# A nanobody against an AlpA family regulator

The target is an AlpA family transcriptional regulator from Rhodanobacteraceae, and the sequence used may represent just one domain. The site runs from a helix through a loop onto neighboring strands.

Target sequence: MGHFDIPAAQPIRFLKLPEVLHRLGISRSEFFRRAHTIPNWPLPIRMGLRCVVYSSAEVDAYMQDCVAKRDQQRAA

The binder is a nanobody, a single antibody domain whose framework carries three recognition loops, CDR1 to CDR3.

Starting nanobody: QVQLVETGGGLVQAGGSLRLSCAASGNISRFFWLGWYRQAPGKQRELVAAIIDDVEIYYADSVQGRFTISRDNAKNAVYLQMNSLTPEDTAVYFCNASARRAGGRGYGDDYWGQGTQVTVSS

Predicted complex (target, then binder):
């Protein structure tokens, strides 16, 4: 049993909504439409009175889920 | 089980204002999603405004600056103040609430009111 490296966890970054929209490639209206219906959709985080952010890990997890769904369809 | 009842709809002249109220039969403080939707004849229901996790507020572009969503947890109510109304705002308006699923992400039970008619004459 050899020694192995555990990959370094990507640091969680807090993102403002414009950056989230840019990464997902969708409009603001589509973002909120999906927020109501998609179970693992990124959720807002309050960091202060007027400071609302999103977790980069949640955004990445959603995108990874989309890729996994494509791969499941190929296996069908 | 939660029941939602909308009031405050009616007929109003263009440029006028209405305030919609949504009374809940249960505690709304636990809902992650509180929203107003509308449906005009022959069109699909569209999202108008929402409060998400009491943190984020969304408005559709067509109503931004004219409509204000708010909540009063003590009264178990959600409101939609509608100003500068135009005939294009004519629709049935629905109140909606969703809770998060226990121990997980996403929404749980989804509750809808019966709707209230808003008619804006020119």
């Amino acid at each position: 049993m050899g020694h192995f490296d555990i990959p370094a966890a990507q640091p969680i970054r807090f993102l403002k909504l414009p950056e989230v929209l840019h990464r997902l490639g969708i409009s603001r209206s589509e973002f909120f439409r999906r927020a109501h219906t998609i179970p693992n959709w990124p959720l807002p985080i309050r960091m202060g009175l007027r400071c609302v952010v999103y977790s980069s890990a949640e955004v990445d997890a959603y995108m990874q889920d989309c890729v996994a769904k494509r791969d499941q369809q190929r296996a069908a | 089980q939660v029941q939602l009842v909308e009031t405050g709809g009616g007929l109003v002249q263009a440029g006028g204002s209405l305030r919609l109220s949504c009374a809940a039969s249960g505690n709304i403080s636990r809902f992650f999603w509180l929203g107003w939707y509308r449906q005009a004849p022959g069109k699909q229901r569209e999202l108008v405004a929402a409060i998400i996790d009491d943190v984020e507020i969304y408005y559709a572009d067509s109503v931004q600056g004219r409509f204000t969503i708010s909540r009063d947890n003590a009264k178990n109510a959600v409101y939609l103040q509608m100003n500068s109304l135009t005939p294009e705002d004519t629709a049935v308006y629905f109140c909606n609430a969703s809770a998060r699923r226990a121990g997980g992400r996403g929404y749980g039970d989804d509750y809808w009111g019966q709707g209230t008619q808003v008619t804006v004459s020119s």

Residues are numbered sequentially along each chain, without an antibody numbering scheme. All structures and effects described here are computed predictions, and real binding may differ.

The target helix presents Arg28, Ser29, Phe32, Ala35 and His36. At the start, binder Tyr58 lies against the first three and binder Trp33 against the other two, while several polar binder side chains hydrogen-bond to His36. CDR2 extends to target Pro44, Arg46 and Val52, and CDR3 meets the loop around target Pro39. Each step alters the working design, the best nanobody so far, and is judged against it. All changes are in the binder.

## The helix face and the adjoining loop

Step 1 combines Trp33→Phe, Tyr58→Trp and Arg100→Asp, and predicted affinity falls. Both original aromatic residues rest on the target helix, whereas Arg100 only grazes target Leu43. The variant cannot be placed reliably, so its contacts are unknown. Resizing both rings may spoil the fit, but no single change can be blamed.

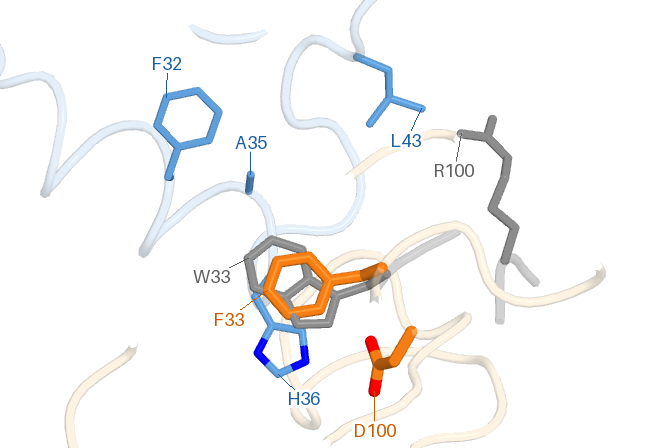
Trp33→Phe and Arg100→Asp overlaid on the earlier pose near target Phe32, Ala35, His36 and Leu43, with old side chains gray, new ones orange and target residues blue. Dashes in these pictures mark polar contacts in a single prediction; the description keeps to bonds found in a majority of the models.

Step 2 makes Asp54→Tyr and Arg105→Thr, leaving predicted affinity about level. Binder position 54 loses its backbone hydrogen bond to target Arg46. Arg105 had a hydrogen bond to the backbone of target Asn40 and a salt bridge to target Glu58, and threonine keeps neither. These polar links seem to add little net benefit, and the changes are not retained.

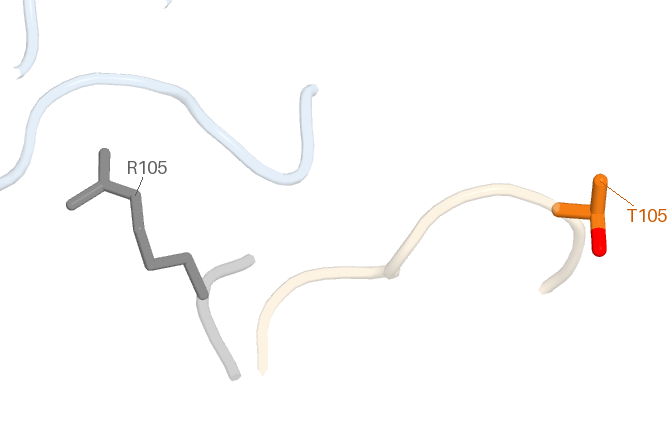
Arg105→Thr, with the old binder overlaid on the new pose and no target residue near enough to draw.

With Arg105→Asn alone, step 3 is neither favored nor disfavored by the calculation. The links to target Asn40 and Glu58 again vanish. Binder Tyr107 also leaves target Thr37, while binder Arg101 settles against target Pro39. That shift may compensate, or the salt bridge may be worth little, as is common where water competes for the charges.

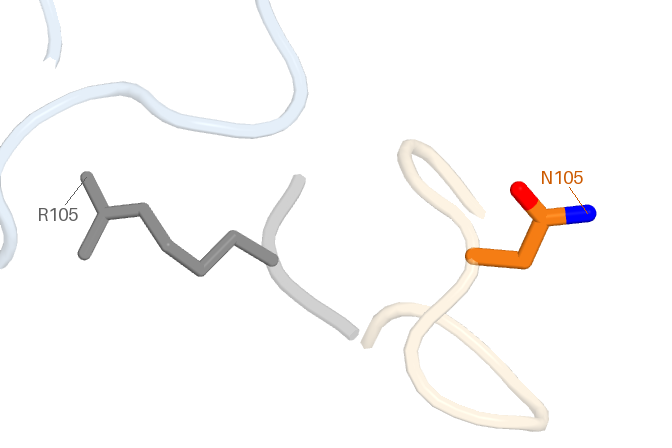
Arg105→Asn, with the old binder superposed on the new pose and no target residue in drawing range.

In step 4, Tyr58→Glu and Gly106→Glu make predicted affinity fall sharply. Tyr58 had covered target Arg28, Ser29 and Phe32, and Gly106 had shared a backbone hydrogen bond with target Pro39. No dependable pose remains. Glutamate might seem a natural partner for Arg28, but it lacks the broad ring that probably suits this part of the helix.

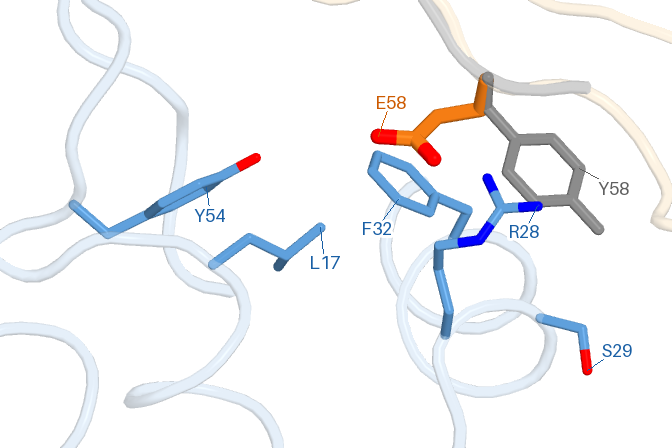
Tyr58→Glu overlaid on the earlier pose, among target Leu17, Arg28, Ser29, Phe32 and Tyr54.

Step 5, Gly106→Phe, leaves predicted affinity essentially unchanged. The backbone bond to target Pro39 gives way to a faint touch, and the ring finds no substantial packing. Glycine thus appears dispensable here, which points toward binder position 58 in the previous loss, although a charge at 106 could behave differently.

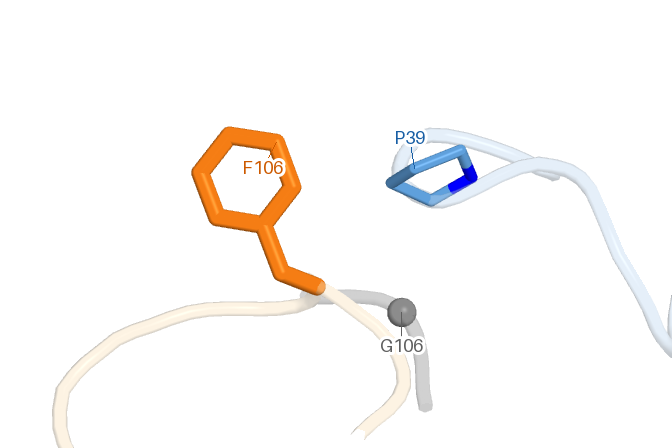
Gly106→Phe beside target Pro39.

## CDR2, the strands and the rim of target His36

Step 6 pairs Glu56→Ile with Tyr58→Asp and is strongly disfavored by the calculation. Binder Glu56 had lain against target Phe32 and Pro44 while hydrogen-bonding to target Tyr54. An isoleucine side chain cannot make that bond, and aspartate removes the ring from the helix face. Either loss could explain why the complex is no longer modelled with confidence.

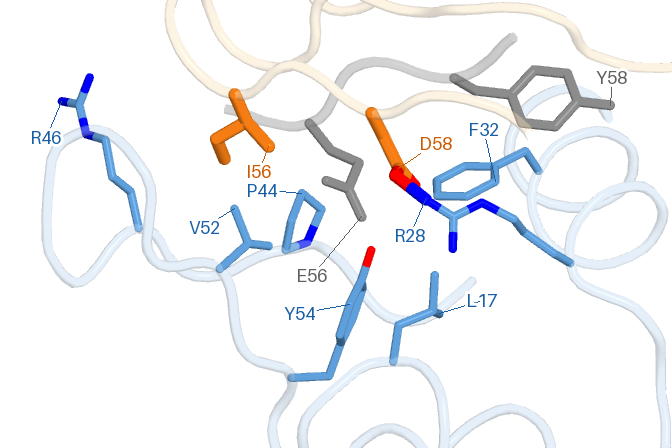
Glu56→Ile and Tyr58→Asp with target residues including Arg28, Phe32, Pro44 and Tyr54.

Step 7 introduces Ile52→Val, Asp54→Asn and Tyr59→Ile, and predicted affinity rises. Valine still touches target Phe32 and Pro44, while binder positions 54 and 59 keep their backbone hydrogen bonds to target Arg46 and Arg28, respectively. Such bonds can survive side-chain replacement, but the unchanged contacts do not explain the gain. All three changes enter the working design.

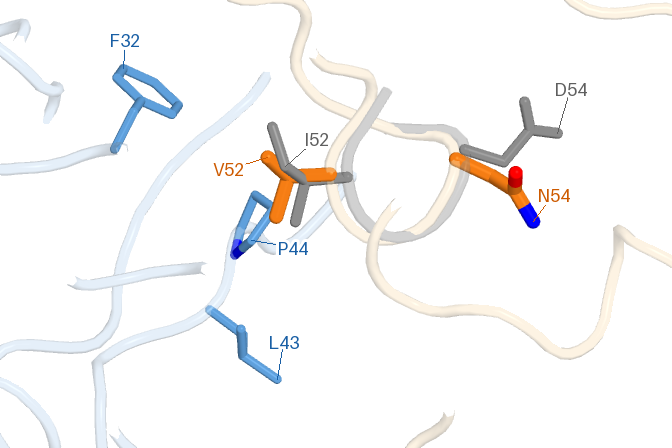
Ile52→Val and Asp54→Asn near target Phe32, Leu43 and Pro44.

Asp110→Asn, in step 8, is disfavored by the calculation. The aspartate hydrogen-bonds to target His36, whereas asparagine hardly reaches it. Since the two are similar in size, the carboxylate is probably the better partner for the histidine ring. New packing elsewhere in CDR3, including binder Tyr107 against target Ala35, does not make up the difference, and Asp110 stays.

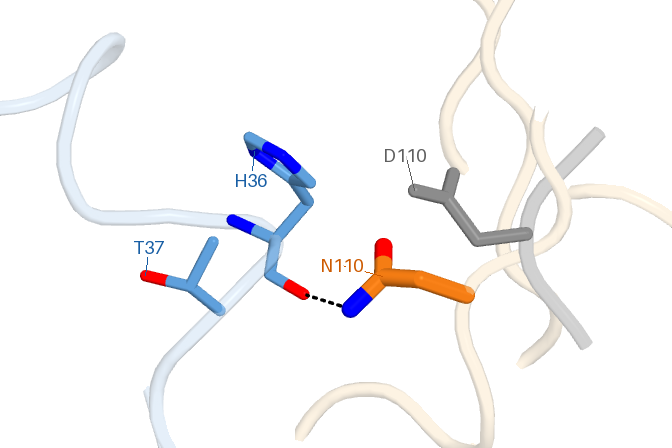
Asp110→Asn beside target His36 and Thr37.

Val55→Ile, in step 9, is favored by the calculation. Isoleucine keeps valine's contacts with target Pro44, Arg46 and Val52, reaches target Ile45 as well, and gains a backbone hydrogen bond to Arg46. The extra carbon plausibly fills out a largely nonpolar patch on the strands while preserving the branched shape. Ile55 is carried forward.

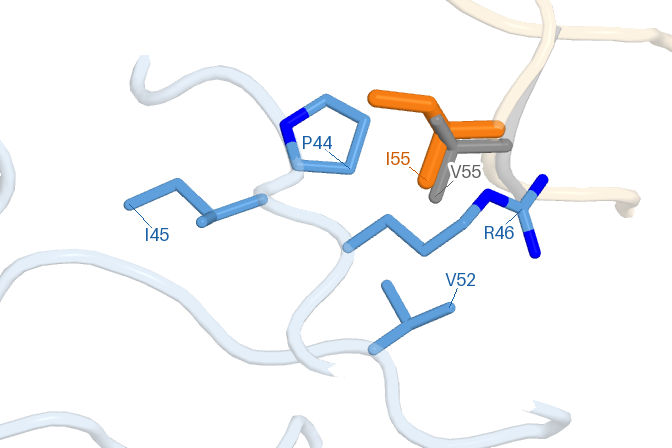
Val55→Ile against target Pro44, Ile45, Arg46 and Val52.

Step 10 brings together Ile55→Asp, Tyr58→Phe and Arg105→Pro, and predicted affinity falls steeply. A charge replaces the hydrocarbon on the strand patch, the ring on the helix loses its hydroxyl, and proline cannot keep the salt bridge to target Glu58. The variant has no trustworthy pose. Burying aspartate is a likely cost, though the three effects cannot be separated.

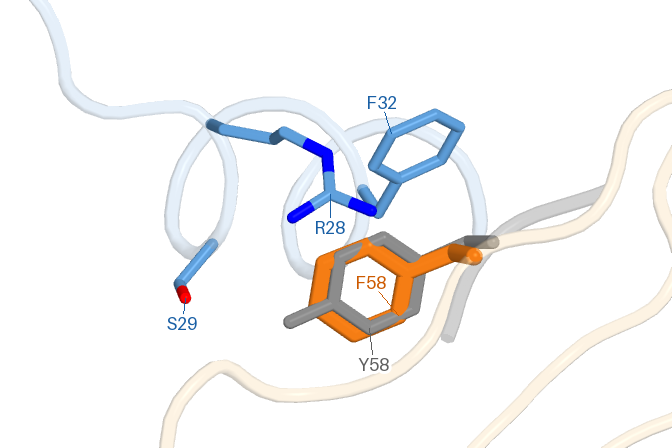
Tyr58→Phe with target Arg28, Ser29 and Phe32.

After Ile55→Val, Ser98→Ala and Gly106→Leu in step 11, predicted affinity holds roughly steady. Valine gives up target Ile45, alanine loses serine's hydrogen bond to target His36, and leucine finds no lasting contact. The serine bond therefore seems less important than that of binder Asp110. The contacts leave unexplained why undoing step 9 has no clear cost in this combination, and the working design stands.

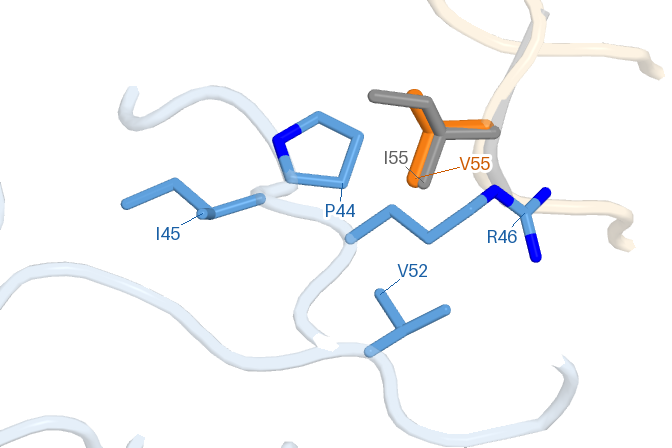
Ile55→Val against target Pro44, Ile45, Arg46 and Val52.

Step 12, Asn54→Tyr with Arg100→Met, is heavily disfavored by the calculation. Binder position 54 only brushes target Arg46 before and after. Arg100, however, by now lies against target Pro39 and hydrogen-bonds to its backbone, and methionine does neither. Losing that donor is the more visible explanation, but a contribution from tyrosine cannot be excluded.

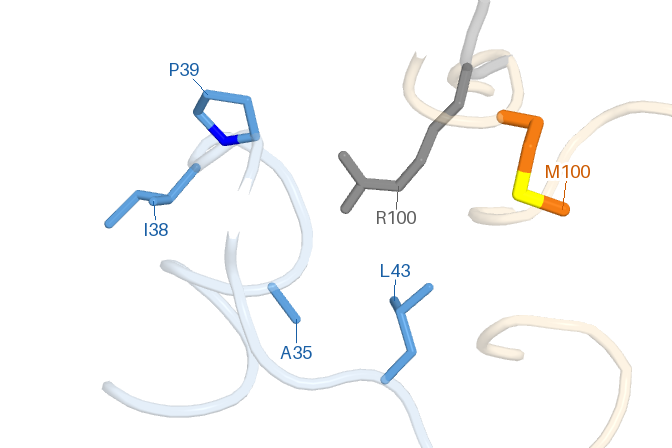
Arg100→Met near target Ala35, Ile38, Pro39 and Leu43.

In step 13, Ile55→Arg and Ile59→Trp produce a large fall in predicted affinity. Ile55 had been seated on the strands, while Ile59 had scarcely met target Arg28. The new arrangement is too uncertain to read. A long cation beside target Arg46 would plausibly bring crowding and repulsion, and the bulky tryptophan may add to the difficulty.

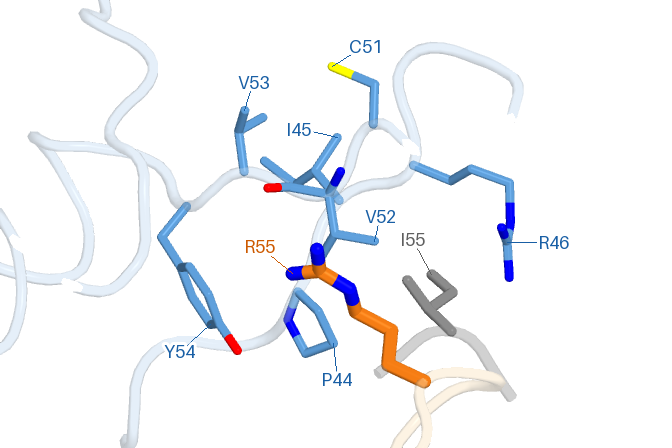
Ile55→Arg overlaid on the earlier pose, near target residues including Pro44, Ile45, Arg46 and Val52.

## The end of the helix and its flanking surfaces

Step 14 makes Trp33→Phe and Gly108→Ile, and predicted affinity rises. The smaller ring lets go of target Phe32 but stays on Ala35 and His36. Where glycine had no persistent contact, isoleucine lies across target His36, Thr37, Ile38 and Pro39. This added packing is the likelier source of the gain, although neither change is tested alone. Both join the working design.

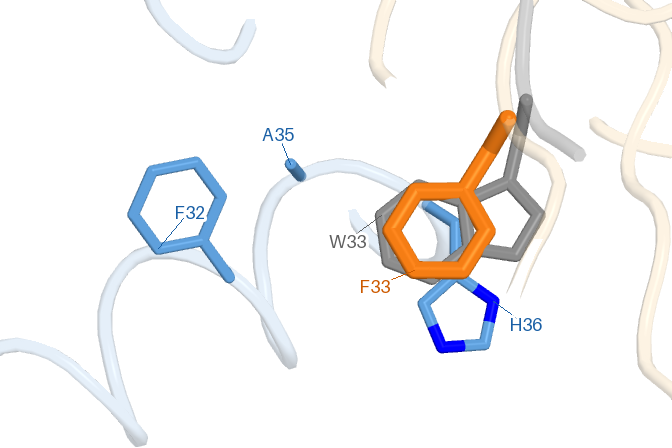
Trp33→Phe beside target Phe32, Ala35 and His36.

Step 15 makes Phe33→Trp, Val52→Ile and Ile108→Arg, and predicted affinity falls. The two reversions keep the same target partners. Arginine hydrogen-bonds to the backbone of target His36 and touches Thr37, but no longer covers Ile38 or Pro39; binder Phe32 also leaves His36. The pattern suggests that broad nonpolar contact serves position 108 better than a new polar bond.

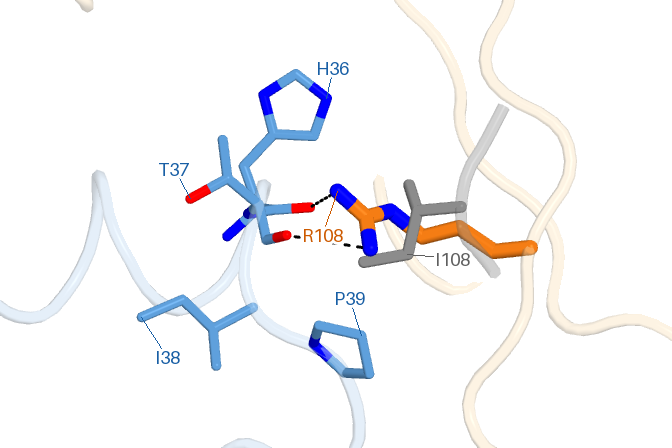
Ile108→Arg with target His36, Thr37, Ile38 and Pro39.

Phe33→Tyr and Ile55→Val, together in step 16, are disfavored by the calculation. Each keeps its packing partners and adds a hydrogen bond, tyrosine to the backbone of target Phe32 and valine through a backbone link with target Arg46. Meanwhile, binder Tyr37 loses its packing against target His36, and binder Ser98 its bond to that residue. The added hydroxyl may disturb the histidine's surroundings, though the shorter valine could also matter.

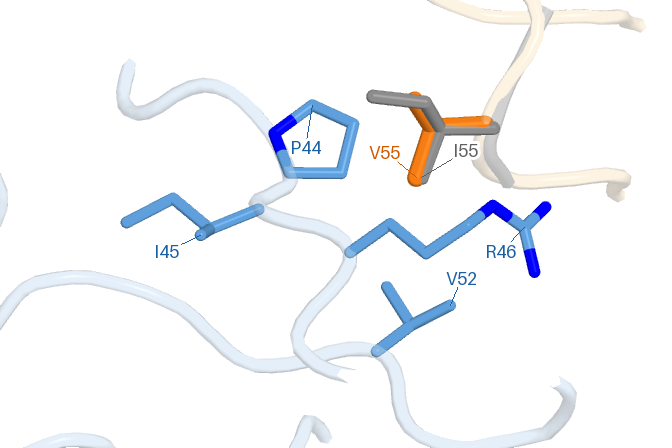
Ile55→Val beside target Pro44, Ile45, Arg46 and Val52.

With Asn54→Trp, Ile55→Tyr and Tyr58→Ser in step 17, predicted affinity falls a long way. Large rings replace compact residues near target Arg46, while a small side chain replaces the ring over target Arg28, Ser29 and Phe32. No convincing pose emerges. Too much bulk on the strands and too little on the helix is a reasonable reading.

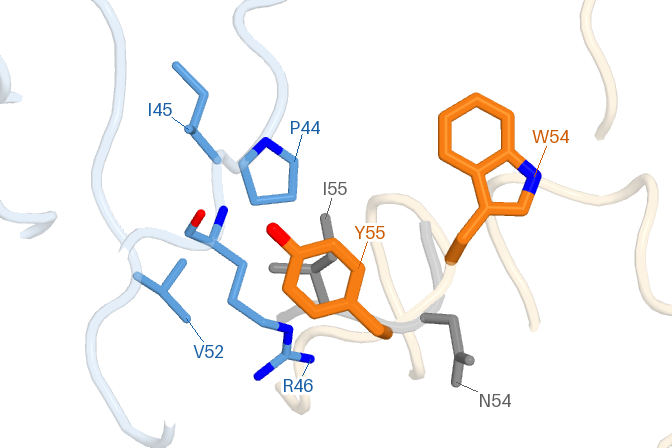
Ile55→Tyr and Asn54→Trp overlaid on the earlier pose, by target Pro44, Ile45, Arg46 and Val52.

Step 18, Arg105→Ser, makes no appreciable difference to predicted affinity. In the working design this arginine no longer has a stable target partner, and serine acquires none. The result agrees with the earlier tolerance of threonine and asparagine here. Arg105 is left in place.

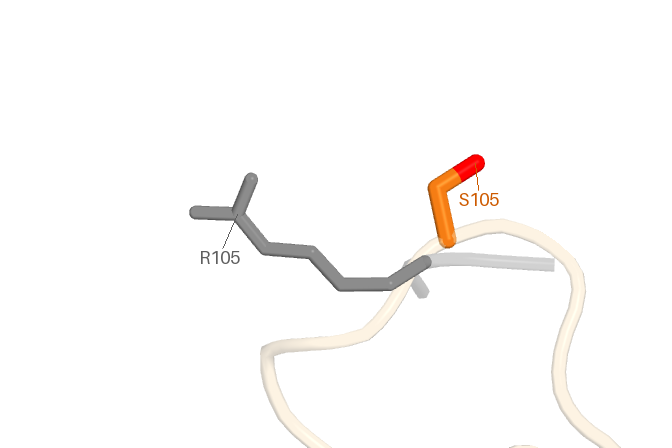
Arg105→Ser, with no target residue close enough to show.

Step 19 combines Phe32→Trp and Asp53→Ile and is strongly disfavored by the calculation. Binder Phe32 had rested on target His36, with Asp53 just skimming target Leu43 and Pro44. The nanobody now sits differently, with tryptophan against target Leu43 and Ile45 and isoleucine against target Glu58. The added hydrophobic bulk appears to displace the earlier fit, and neither change is kept.

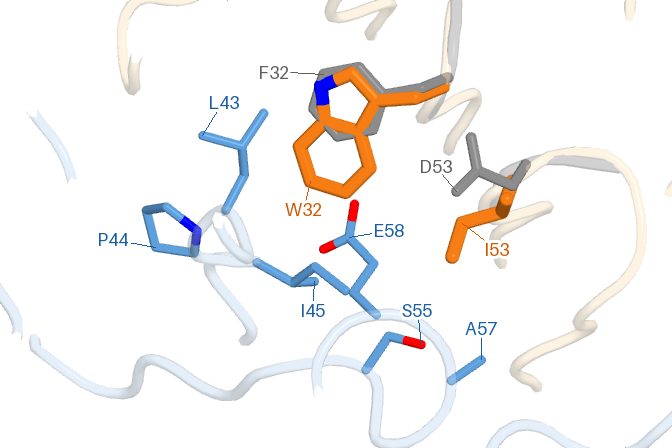
Phe32→Trp and Asp53→Ile, with the old binder overlaid on the new pose, near target residues including Leu43, Pro44, Ile45 and Glu58.

## The interface as a whole

The best design overall comes from step 14 and carries Trp33→Phe, Ile52→Val, Asp54→Asn, Val55→Ile, Tyr59→Ile and Gly108→Ile. The calculation favors it greatly over the starting nanobody, and its interface is predicted with moderate confidence.

Final nanobody: QVQLVETGGGLVQAGGSLRLSCAASGNISRFFFLGWYRQAPGKQRELVAAIVDNIEIYIADSVQGRFTISRDNAKNAVYLQMNSLTPEDTAVYFCNASARRAGGRGYIDDYWGQGTQVTVSS

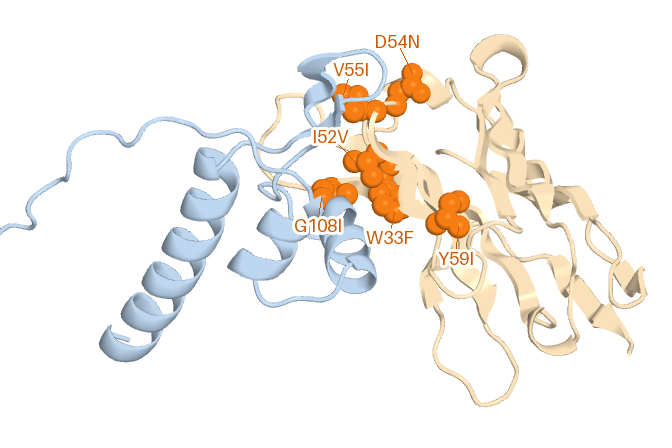
The whole final complex, with the target pale blue, the binder pale orange and side chains that differ from the start as orange spheres.

On the helix, the predictions favor keeping binder Tyr58 over target Arg28, Ser29 and Phe32. Every variant replacing it loses a reliable pose, although each also carries other changes. Binder Leu47, Val52 and Glu56 further enclose target Phe32, and binder Asp61 pairs with target Arg28. Around target His36, the favored arrangement combines binder aromatics at 32, 33 and 37 with the hydrogen-bonding carboxylate of Asp110.

Beyond the helix face, the predictions favor medium-sized, branched nonpolar side chains: Ile55 on the strands and, probably, Ile108 where the helix turns into the loop. Binder positions 105 and 106 tolerate several replacements without predicted gain. Combinations to avoid are those that put a charge or a large ring at 55, arginine at 108, or extra hydrophobic bulk at 32 and 53, and those that gain a hydrogen bond at the expense of packing around target His36.